A glutamate on a helix, flanked by phenylalanines, is the most distinctive residue of this site: a negative charge beside an oily patch. It belongs to the target, a bacterial HigA family addiction module antidote protein, and the binder is a nanobody.

Target sequence: MSKRERVPVLPGEVLFSEFMEPFGLSQNALGRAIKVPPIRIHEIVRGKRALTPDTALRLSKFFCTTAEFWLGLQTGYDLGVAKNGLGVVLDDIKPLPGAVERLKKGVPSAHANDGTDVASHRRLKSKQAA

Starting nanobody: QVQLVETGGGSVQAGDSLTLSCAASERRVFLFISGWYRQVPGKEREPVAALNVALGKTNYADSVEGRFTISRDNAKNTMYLRMSSLKPEDTAVYYCAAARRFKRIDEFDYWGQGTQVTVSS

The predicted pose of the binder on its target:
């Protein structure tokens, strides 16, 4: 098990251990509260069902979070599983030339900091590192 | 035991930028409320920035607003403080902190050991 194969955090695990358990909520009680069948809660907690935007909105209303919090948990899990499955395949993908420079600023620009380009800042740091 | 480890501190000149990192030993540490604090010798530890992931909110001390940015990377289980336009007044030991569950803002469960930031004129 390499460091790149960290176990992803399951959204249902967070729902159960950080929300349901501390508030003493059963699957039936939560299902009634957010108006879904308890089987949906059960399957999410067990990792058999994805936490969809519909469920995220219902949970966000009830627990007073954002929906983006719940969807972020699901996205993080899905990305973690995908990274573990892809392994070294990603290492063989070459970055598009110039993409890093453009993305550091959101848009390619010679004035991404104070009107000087990134190369000017890089050269300054190189002289100090000696 | 959960450990928070700050890195990225150091000595820089006024006007420079510096990014602090805070890595957690467990994956669920930065899921709720986390933040950065700083302490100048002889003074009380003061809040710098806070991130409430569950509410999607960030807060900054007035003295750093517009210059500092708190963020996190879910995949790396790491929280960051990007500090730009640094001033000598920003010289301090910086600590990261996190709360695992819904808690009062002053009830953090975990604290780092601190990293020194020194800003020269």
């Amino acid at each position: 098990m390499s460091k790149r194969e960290r176990v992803p955090v399951l959204p249902g695990e967070v729902l159960f251990s950080e929300f349901m358990e501390p508030f003493g909520l059963s699957q039936n009680a939560l299902g009634r509260a957010i108006k879904v069948p308890p089987i949906r809660i059960h399957e999410i907690v067990r990792g058999k069902r994805a936490l969809t935007p519909d469920t995220a909105l219902r949970l966000s209303k009830f627990f007073c979070t954002t929906a983006e919090f719940w969807l972020g948990l699901q996205t993080g899990y899905d990305l973690g599983v995908a990274k573990n499955g892809l392994g070294v395949v990603l290492d063989d993908i070459k970055p598009l030339p110039g993409a890093v420079e453009r993305l550091k600023k959101g848009v390619p620009s010679a004035h991404a900091n104070d009107g000087t380009d990134v190369a000017s800042h890089r050269r300054l740091k190189s002289k100090q590192a000696a | 035991q959960v450990q928070l480890v700050e890195t990225g501190g150091g000595s820089v000149q006024a006007g420079d930028s510096l990014t602090l990192s805070c890595a957690a030993s467990e994956r669920r540490v930065f899921l709720f409320i986390s933040g950065w604090y700083r302490q100048v010798p002889g003074k009380e530890r003061e809040p710098v920035a806070a991130l409430n992931v569950a509410l999607g909110k960030t807060n900054y001390a007035d003295s750093v607003e517009g210059r500092f940015t708190i963020s996190r990377d879910n995949a790396k289980n790491t929280m960051y403080l990007r500090m730009s336009s640094l001033k000598p007044e920003d010289t301090a030991v910086y600590y990261c902190a996190a709360a695992r569950r819904f808690k009062r803002i002053d009830e953090f469960d975990y604290w780092g050991q601190g990293t020194q930031v020194t800003v020269s004129s």

All structures and effects on binding described here come from a computer model, not from measurement. Residues are numbered sequentially along each chain, not by an antibody scheme.

At the start, that glutamate, the target's Glu18, forms salt bridges with the binder's Arg28 in the CDR1 loop and Arg100 and Arg101 in CDR3. The binder's Leu31, Phe32, Val53, Ala54 and Phe102 cover a hydrophobic patch made of the target's Phe19, Phe23, Phe69 and Leu73. Each step changes the binder and is compared with the parent sequence, meaning the best design so far.

Q: What does L31I, in CDR1, do to the design?

A: It is predicted to be tolerated, and the parent sequence stays. Leu31 rests against the target's Leu73, while the variant cannot be placed reliably. Isoleucine has the same size and oily character, which may be why the swap matters little.

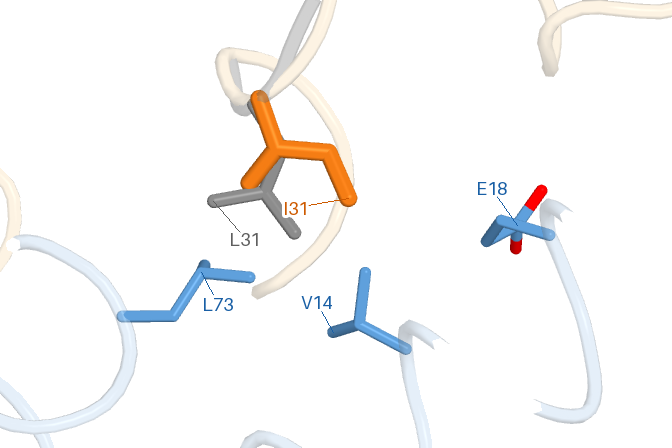
L31I is shown on the earlier design's pose, with the old side chain gray, the new one orange, and the target's Val14, Glu18 and Leu73 blue. Throughout, dashed lines are the polar contacts of just the one model drawn; the text counts only contacts that most of the models share.

Q: How does R28Y, an aromatic ring in place of a CDR1 charge, fare?

A: The modelled interface holds level, and the change is not kept. Arg28 lies against the target's Val9, forms salt bridges with Glu13 and Glu18, and hydrogen-bonds to Ser17. Tyrosine cannot make salt bridges, so these may be worth less than they appear, though its own contacts are uncertain.

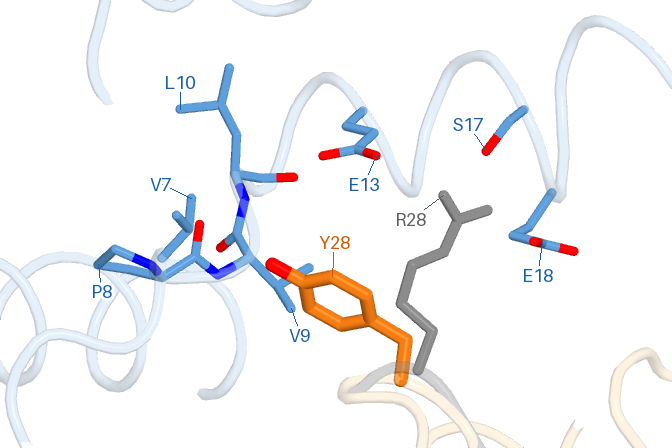
R28Y is laid onto the earlier pose, near target residues including Val9, Glu13, Ser17 and Glu18.

Q: What follows from V53Q in CDR2?

A: It is expected neither to help nor to hurt, so valine remains. Val53 sits against the ring of the target's Phe69. No dependable pose emerges for the longer, polar glutamine, but the outcome suggests that valine is not essential here.

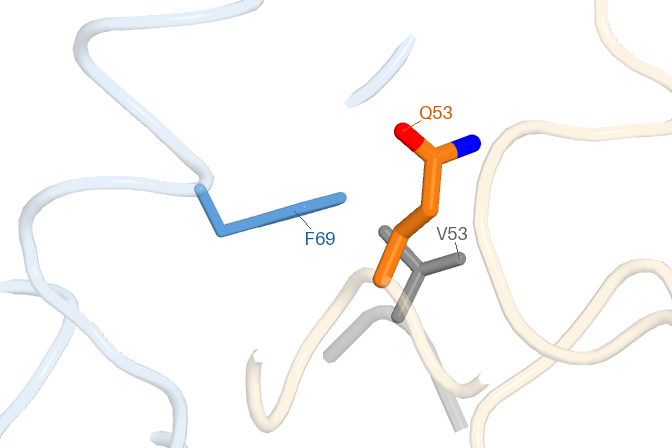
V53Q is shown beside the target's Phe69.

Q: And A54H, which enlarges the next residue in CDR2?

A: This change is predicted to be tolerated, without displacing the parent sequence. Ala54 touches the target's Phe69 and shares a backbone-to-backbone hydrogen bond with Thr66, a bond that needs no particular side chain. Histidine keeps both and also reaches the target's Thr65. The pose shifts and the binder's Arg27 gains a salt bridge with the target's Glu13, yet the added contacts bring no clear benefit.

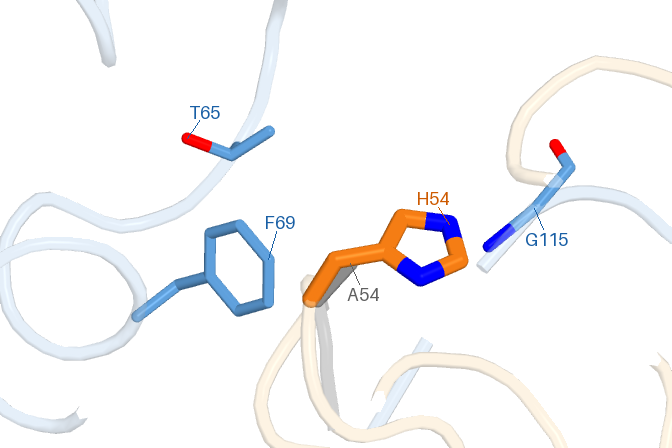
A54H is shown with the old binder laid onto the new pose, beside the target's Thr65, Phe69 and Gly115.

Q: What happens when F102N replaces a CDR3 ring with a small amide?

A: The modelled interface fares about as before, and phenylalanine stays. Phe102 nestles against the target's Phe19 and Phe23, an aromatic fit that asparagine cannot copy. The variant's placement is unclear, and the contacts do not explain the tolerance.

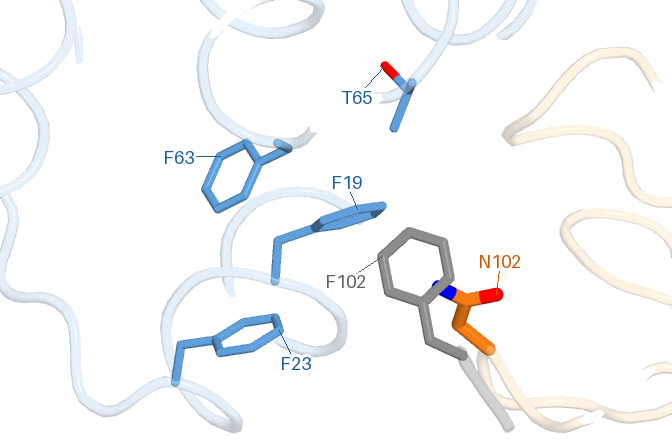
F102N appears with the target's Phe19, Phe23, Phe63 and Thr65.

Q: What is the effect of L55E, which brings an acid into CDR2?

A: It is expected to hurt and is dropped. Leu55 only grazes the target's Cys64, Thr65 and Thr66, and the variant has no trustworthy pose. One possible reason is that glutamate gives up water near this uncharged loop without finding a positive partner.

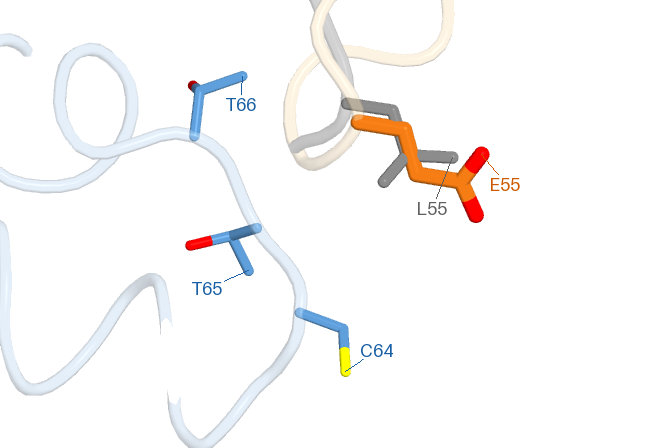
L55E is laid onto the earlier pose beside the target's Cys64, Thr65 and Thr66.

Q: How does CDR1 take R28V?

A: Valine is predicted to be tolerated, and the parent sequence stands. Its contacts cannot be read with confidence, but a short hydrocarbon cannot reproduce arginine's polar bonds to the target's Glu13, Ser17 and Glu18. Together with tyrosine, it suggests that this well-connected position is permissive.

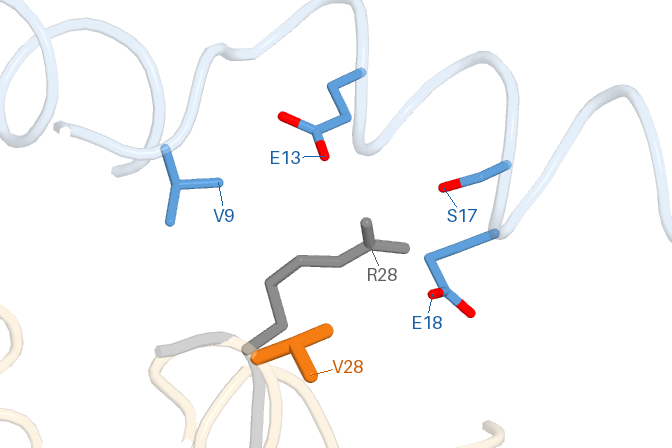
R28V is laid onto the earlier pose with the target's Val9, Glu13, Ser17 and Glu18.

Q: What about L31V, which removes a carbon from this CDR1 side chain?

A: The modelled interface deteriorates, so leucine is retained. The variant settles into no reliable pose. Since isoleucine is tolerated and branches as valine does, the likelier problem is size: valine may be too short to replace leucine against the target's Leu73.

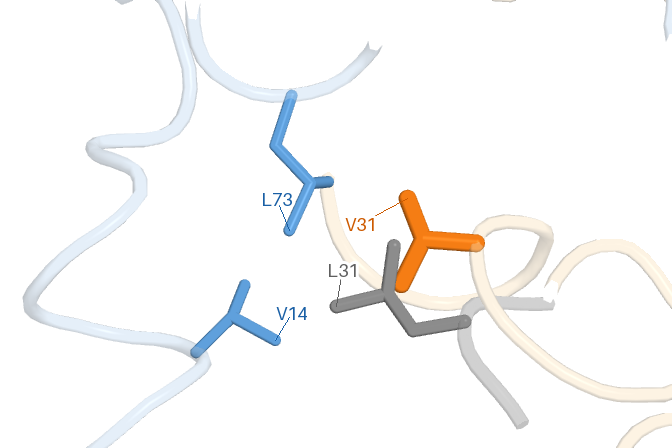
L31V is shown with the target's Val14 and Leu73.

Q: What comes of K103R, one positive residue for another in CDR3?

A: It is predicted to be strongly advantageous, and the variant becomes the parent sequence. Neither lysine nor arginine holds a steady contact with the target, but the pose moves. The binder's Leu31 gains the target's Val9, while Phe102 gains packing against the target's Phe69 and a backbone hydrogen bond to Glu18. In exchange, the binder's Phe32 leaves Phe19 and Phe69, and its Arg101 loses the salt bridge to Glu18. The benefit therefore seems indirect, perhaps arising from the way CDR3 sits.

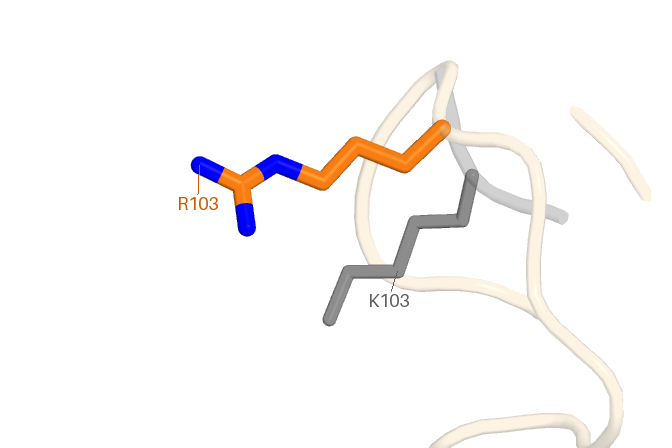
K103R is shown with the old binder laid onto the new pose and no target residue near enough to draw.

Q: What does E107T do by taking a negative charge out of CDR3?

A: It is expected to make little difference and is not carried forward. The pose shifts, but neither glutamate nor threonine engages the target consistently, which fits a neutral result.

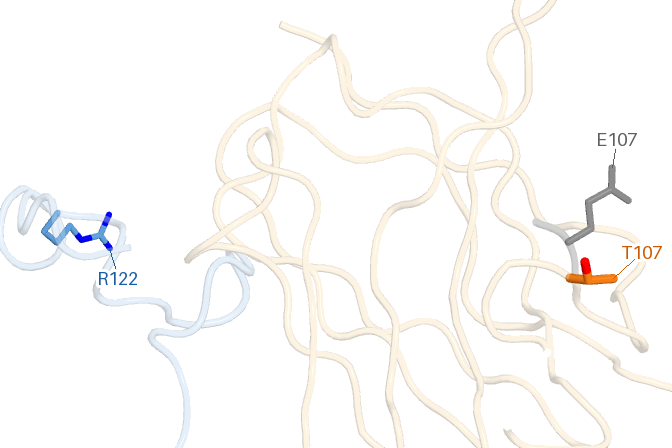
E107T is shown with the target's Arg122.

Q: How does the design respond to S34L, a larger and oilier residue in CDR1?

A: The modelled interface improves, and Leu34 joins the parent sequence. The position has no lasting target contact before or after, so contacts do not explain the gain. The pose does shift, and leucine may act through packing within the nanobody.

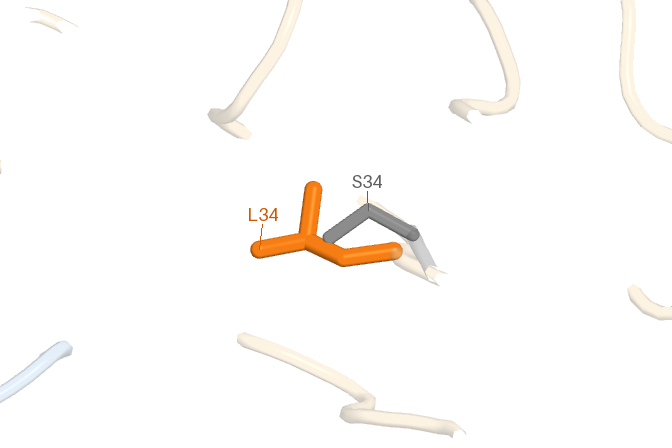
S34L is shown with the old binder laid onto the new pose, without any target residue in drawing range.

Q: What happens when R27S in CDR1 and G56A in CDR2 come in a single step?

A: Together they are expected to help, and both are carried forward. In the parent sequence, Arg27 now lies near the target's Lys83, one positive charge beside another. Serine removes that pairing and, in a shifted pose, hydrogen-bonds to the backbone of the target's Val7. Ala56 merely brushes the target's Thr66, as glycine does, though it may stiffen its loop. Relief of repulsion is plausible, but neither change can be credited alone.

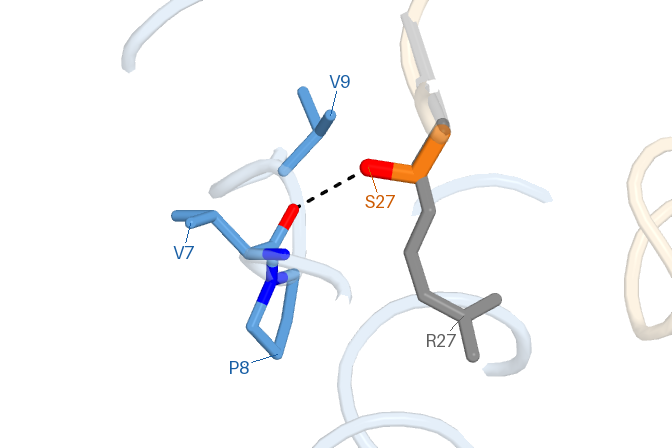
R27S is shown with the old binder laid onto the new pose, next to the target's Val7, Pro8 and Val9.

Q: And the pairing of L31R in CDR1 with L55E in CDR2?

A: This step is predicted to be severely damaging and is discarded. Leu31 lies against the target's Val9 and Leu73, and Leu55 skims its loop from Cys64 to Thr66. The variant cannot be positioned with confidence. A charge probably suits the oily surroundings of position 31 poorly, but L55E is unfavorable alone in an earlier parent, so the blame cannot be divided.

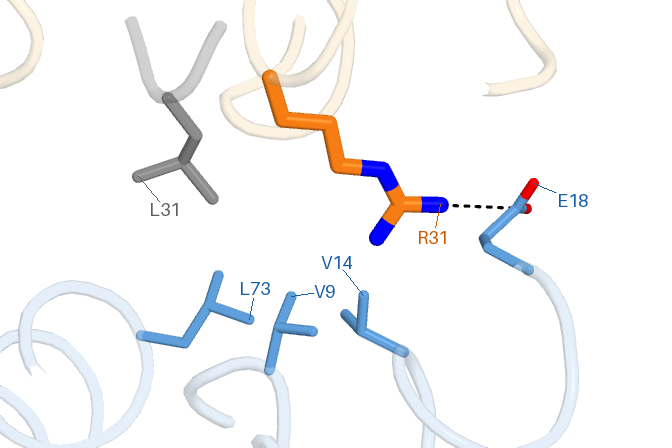
L31R is shown among the target's Val9, Val14, Glu18 and Leu73.

Q: What do R101H and R104Y, both in CDR3, do together?

A: They are predicted to be tolerated, and neither is adopted. Arg101 has only a glancing contact with the target's Glu18, whereas histidine, in a shifted pose, presses against it and forms a hydrogen bond. Arg104 just reaches the target's Ala130, and tyrosine finds no steady partner. The effects may be small or may cancel.

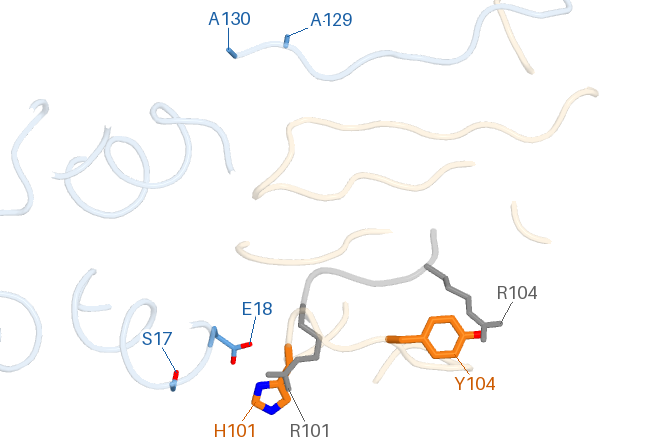
R101H and R104Y appear with the target's Ser17, Glu18, Ala129 and Ala130.

Q: What if CDR3 receives R101I instead?

A: The modelled interface deteriorates, and Arg101 stays. Isoleucine trades the light touch on the target's Glu18 for packing against Phe19, and the pose moves. The binder's Phe32 regains the target's Phe69, and Arg100 regains its salt bridge to Glu18. Meanwhile, the binder's Phe102 returns to Phe23 and loses both Phe69 and its backbone bond to Glu18. This partly reverses the rearrangement seen with K103R, which may account for the loss.

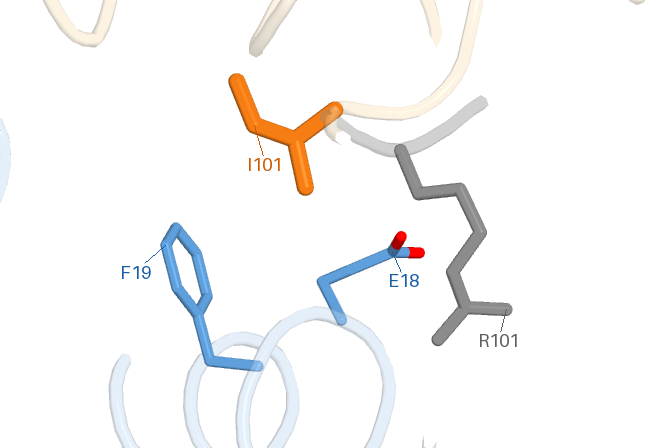
R101I is shown with the old binder laid onto the new pose, beside the target's Glu18 and Phe19.

Q: How does L31N, a polar amide in CDR1, turn out?

A: It is expected to hurt badly, and the parent sequence is unchanged. Asparagine still meets the target's Leu73 but no longer Val9. As the pose shifts, the binder's Ser27 and Arg28 lose their hydrogen bonds to the target's Val7 and Ser17, and its Phe32 comes away from Glu18. A hydrophobic residue of leucine's size may hold this stretch of CDR1 in place, a reading that also fits the isoleucine, valine and arginine variants.

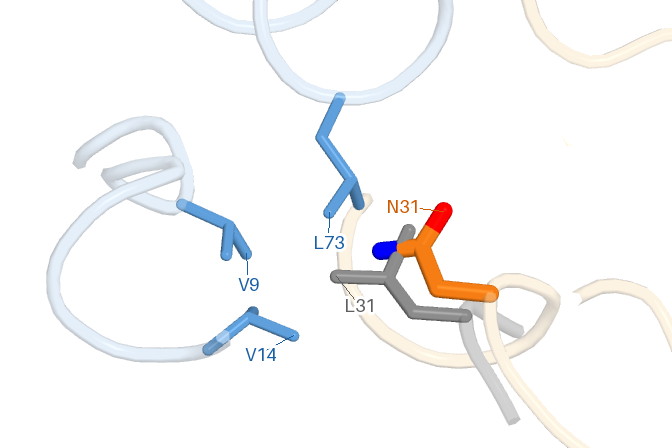
L31N is shown with the target's Val9, Val14 and Leu73.

The best design overall carries R27S, S34L, G56A and K103R. Its modelled interface is greatly improved over the start, and is predicted with moderate confidence.

Final nanobody: QVQLVETGGGSVQAGDSLTLSCAASESRVFLFILGWYRQVPGKEREPVAALNVALAKTNYADSVEGRFTISRDNAKNTMYLRMSSLKPEDTAVYYCAAARRFRRIDEFDYWGQGTQVTVSS

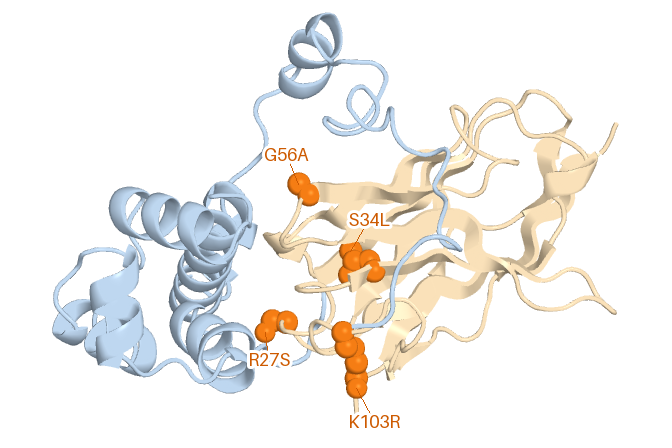
The whole final complex is shown with the target pale blue, the binder pale orange, and the side chains that differ from the start as orange spheres.

Against this target, the predictions most clearly favor a leucine-sized hydrophobic side chain at binder position 31, set against the target's Val9 and Leu73. They also favor a pose in which the binder's Phe102 lies on the target's Glu18, Phe19 and Phe69, with its backbone bonded to Glu18, and the binder's Phe32 covers Val14 and Glu18. Arg103 and Leu34 appear to help indirectly. A small polar Ser27, bonded to the target's Val7 backbone, is favored in company with Ala56.

The binder's Arg28 pairs with the target's Glu13 and Glu18, and its Val53 and Ala54 meet Phe69, with Ala54 also bonded to the Thr66 backbone. These positions, like 102, accept quite different side chains in the starting design. Further contacts, untested by any change, join the binder's Pro47 and Asn59 to the target's Leu124, Asp62 to Arg123, Ser71 to His111, and Ala75 and Asn77 to Arg6.

The predictions argue against a smaller or polar residue at binder position 31, probably a charged one too, and against glutamate at 55 and isoleucine at 101. They favor keeping the hydrophobic anchor in CDR1 and the CDR3 backbone seated against the target's Glu18.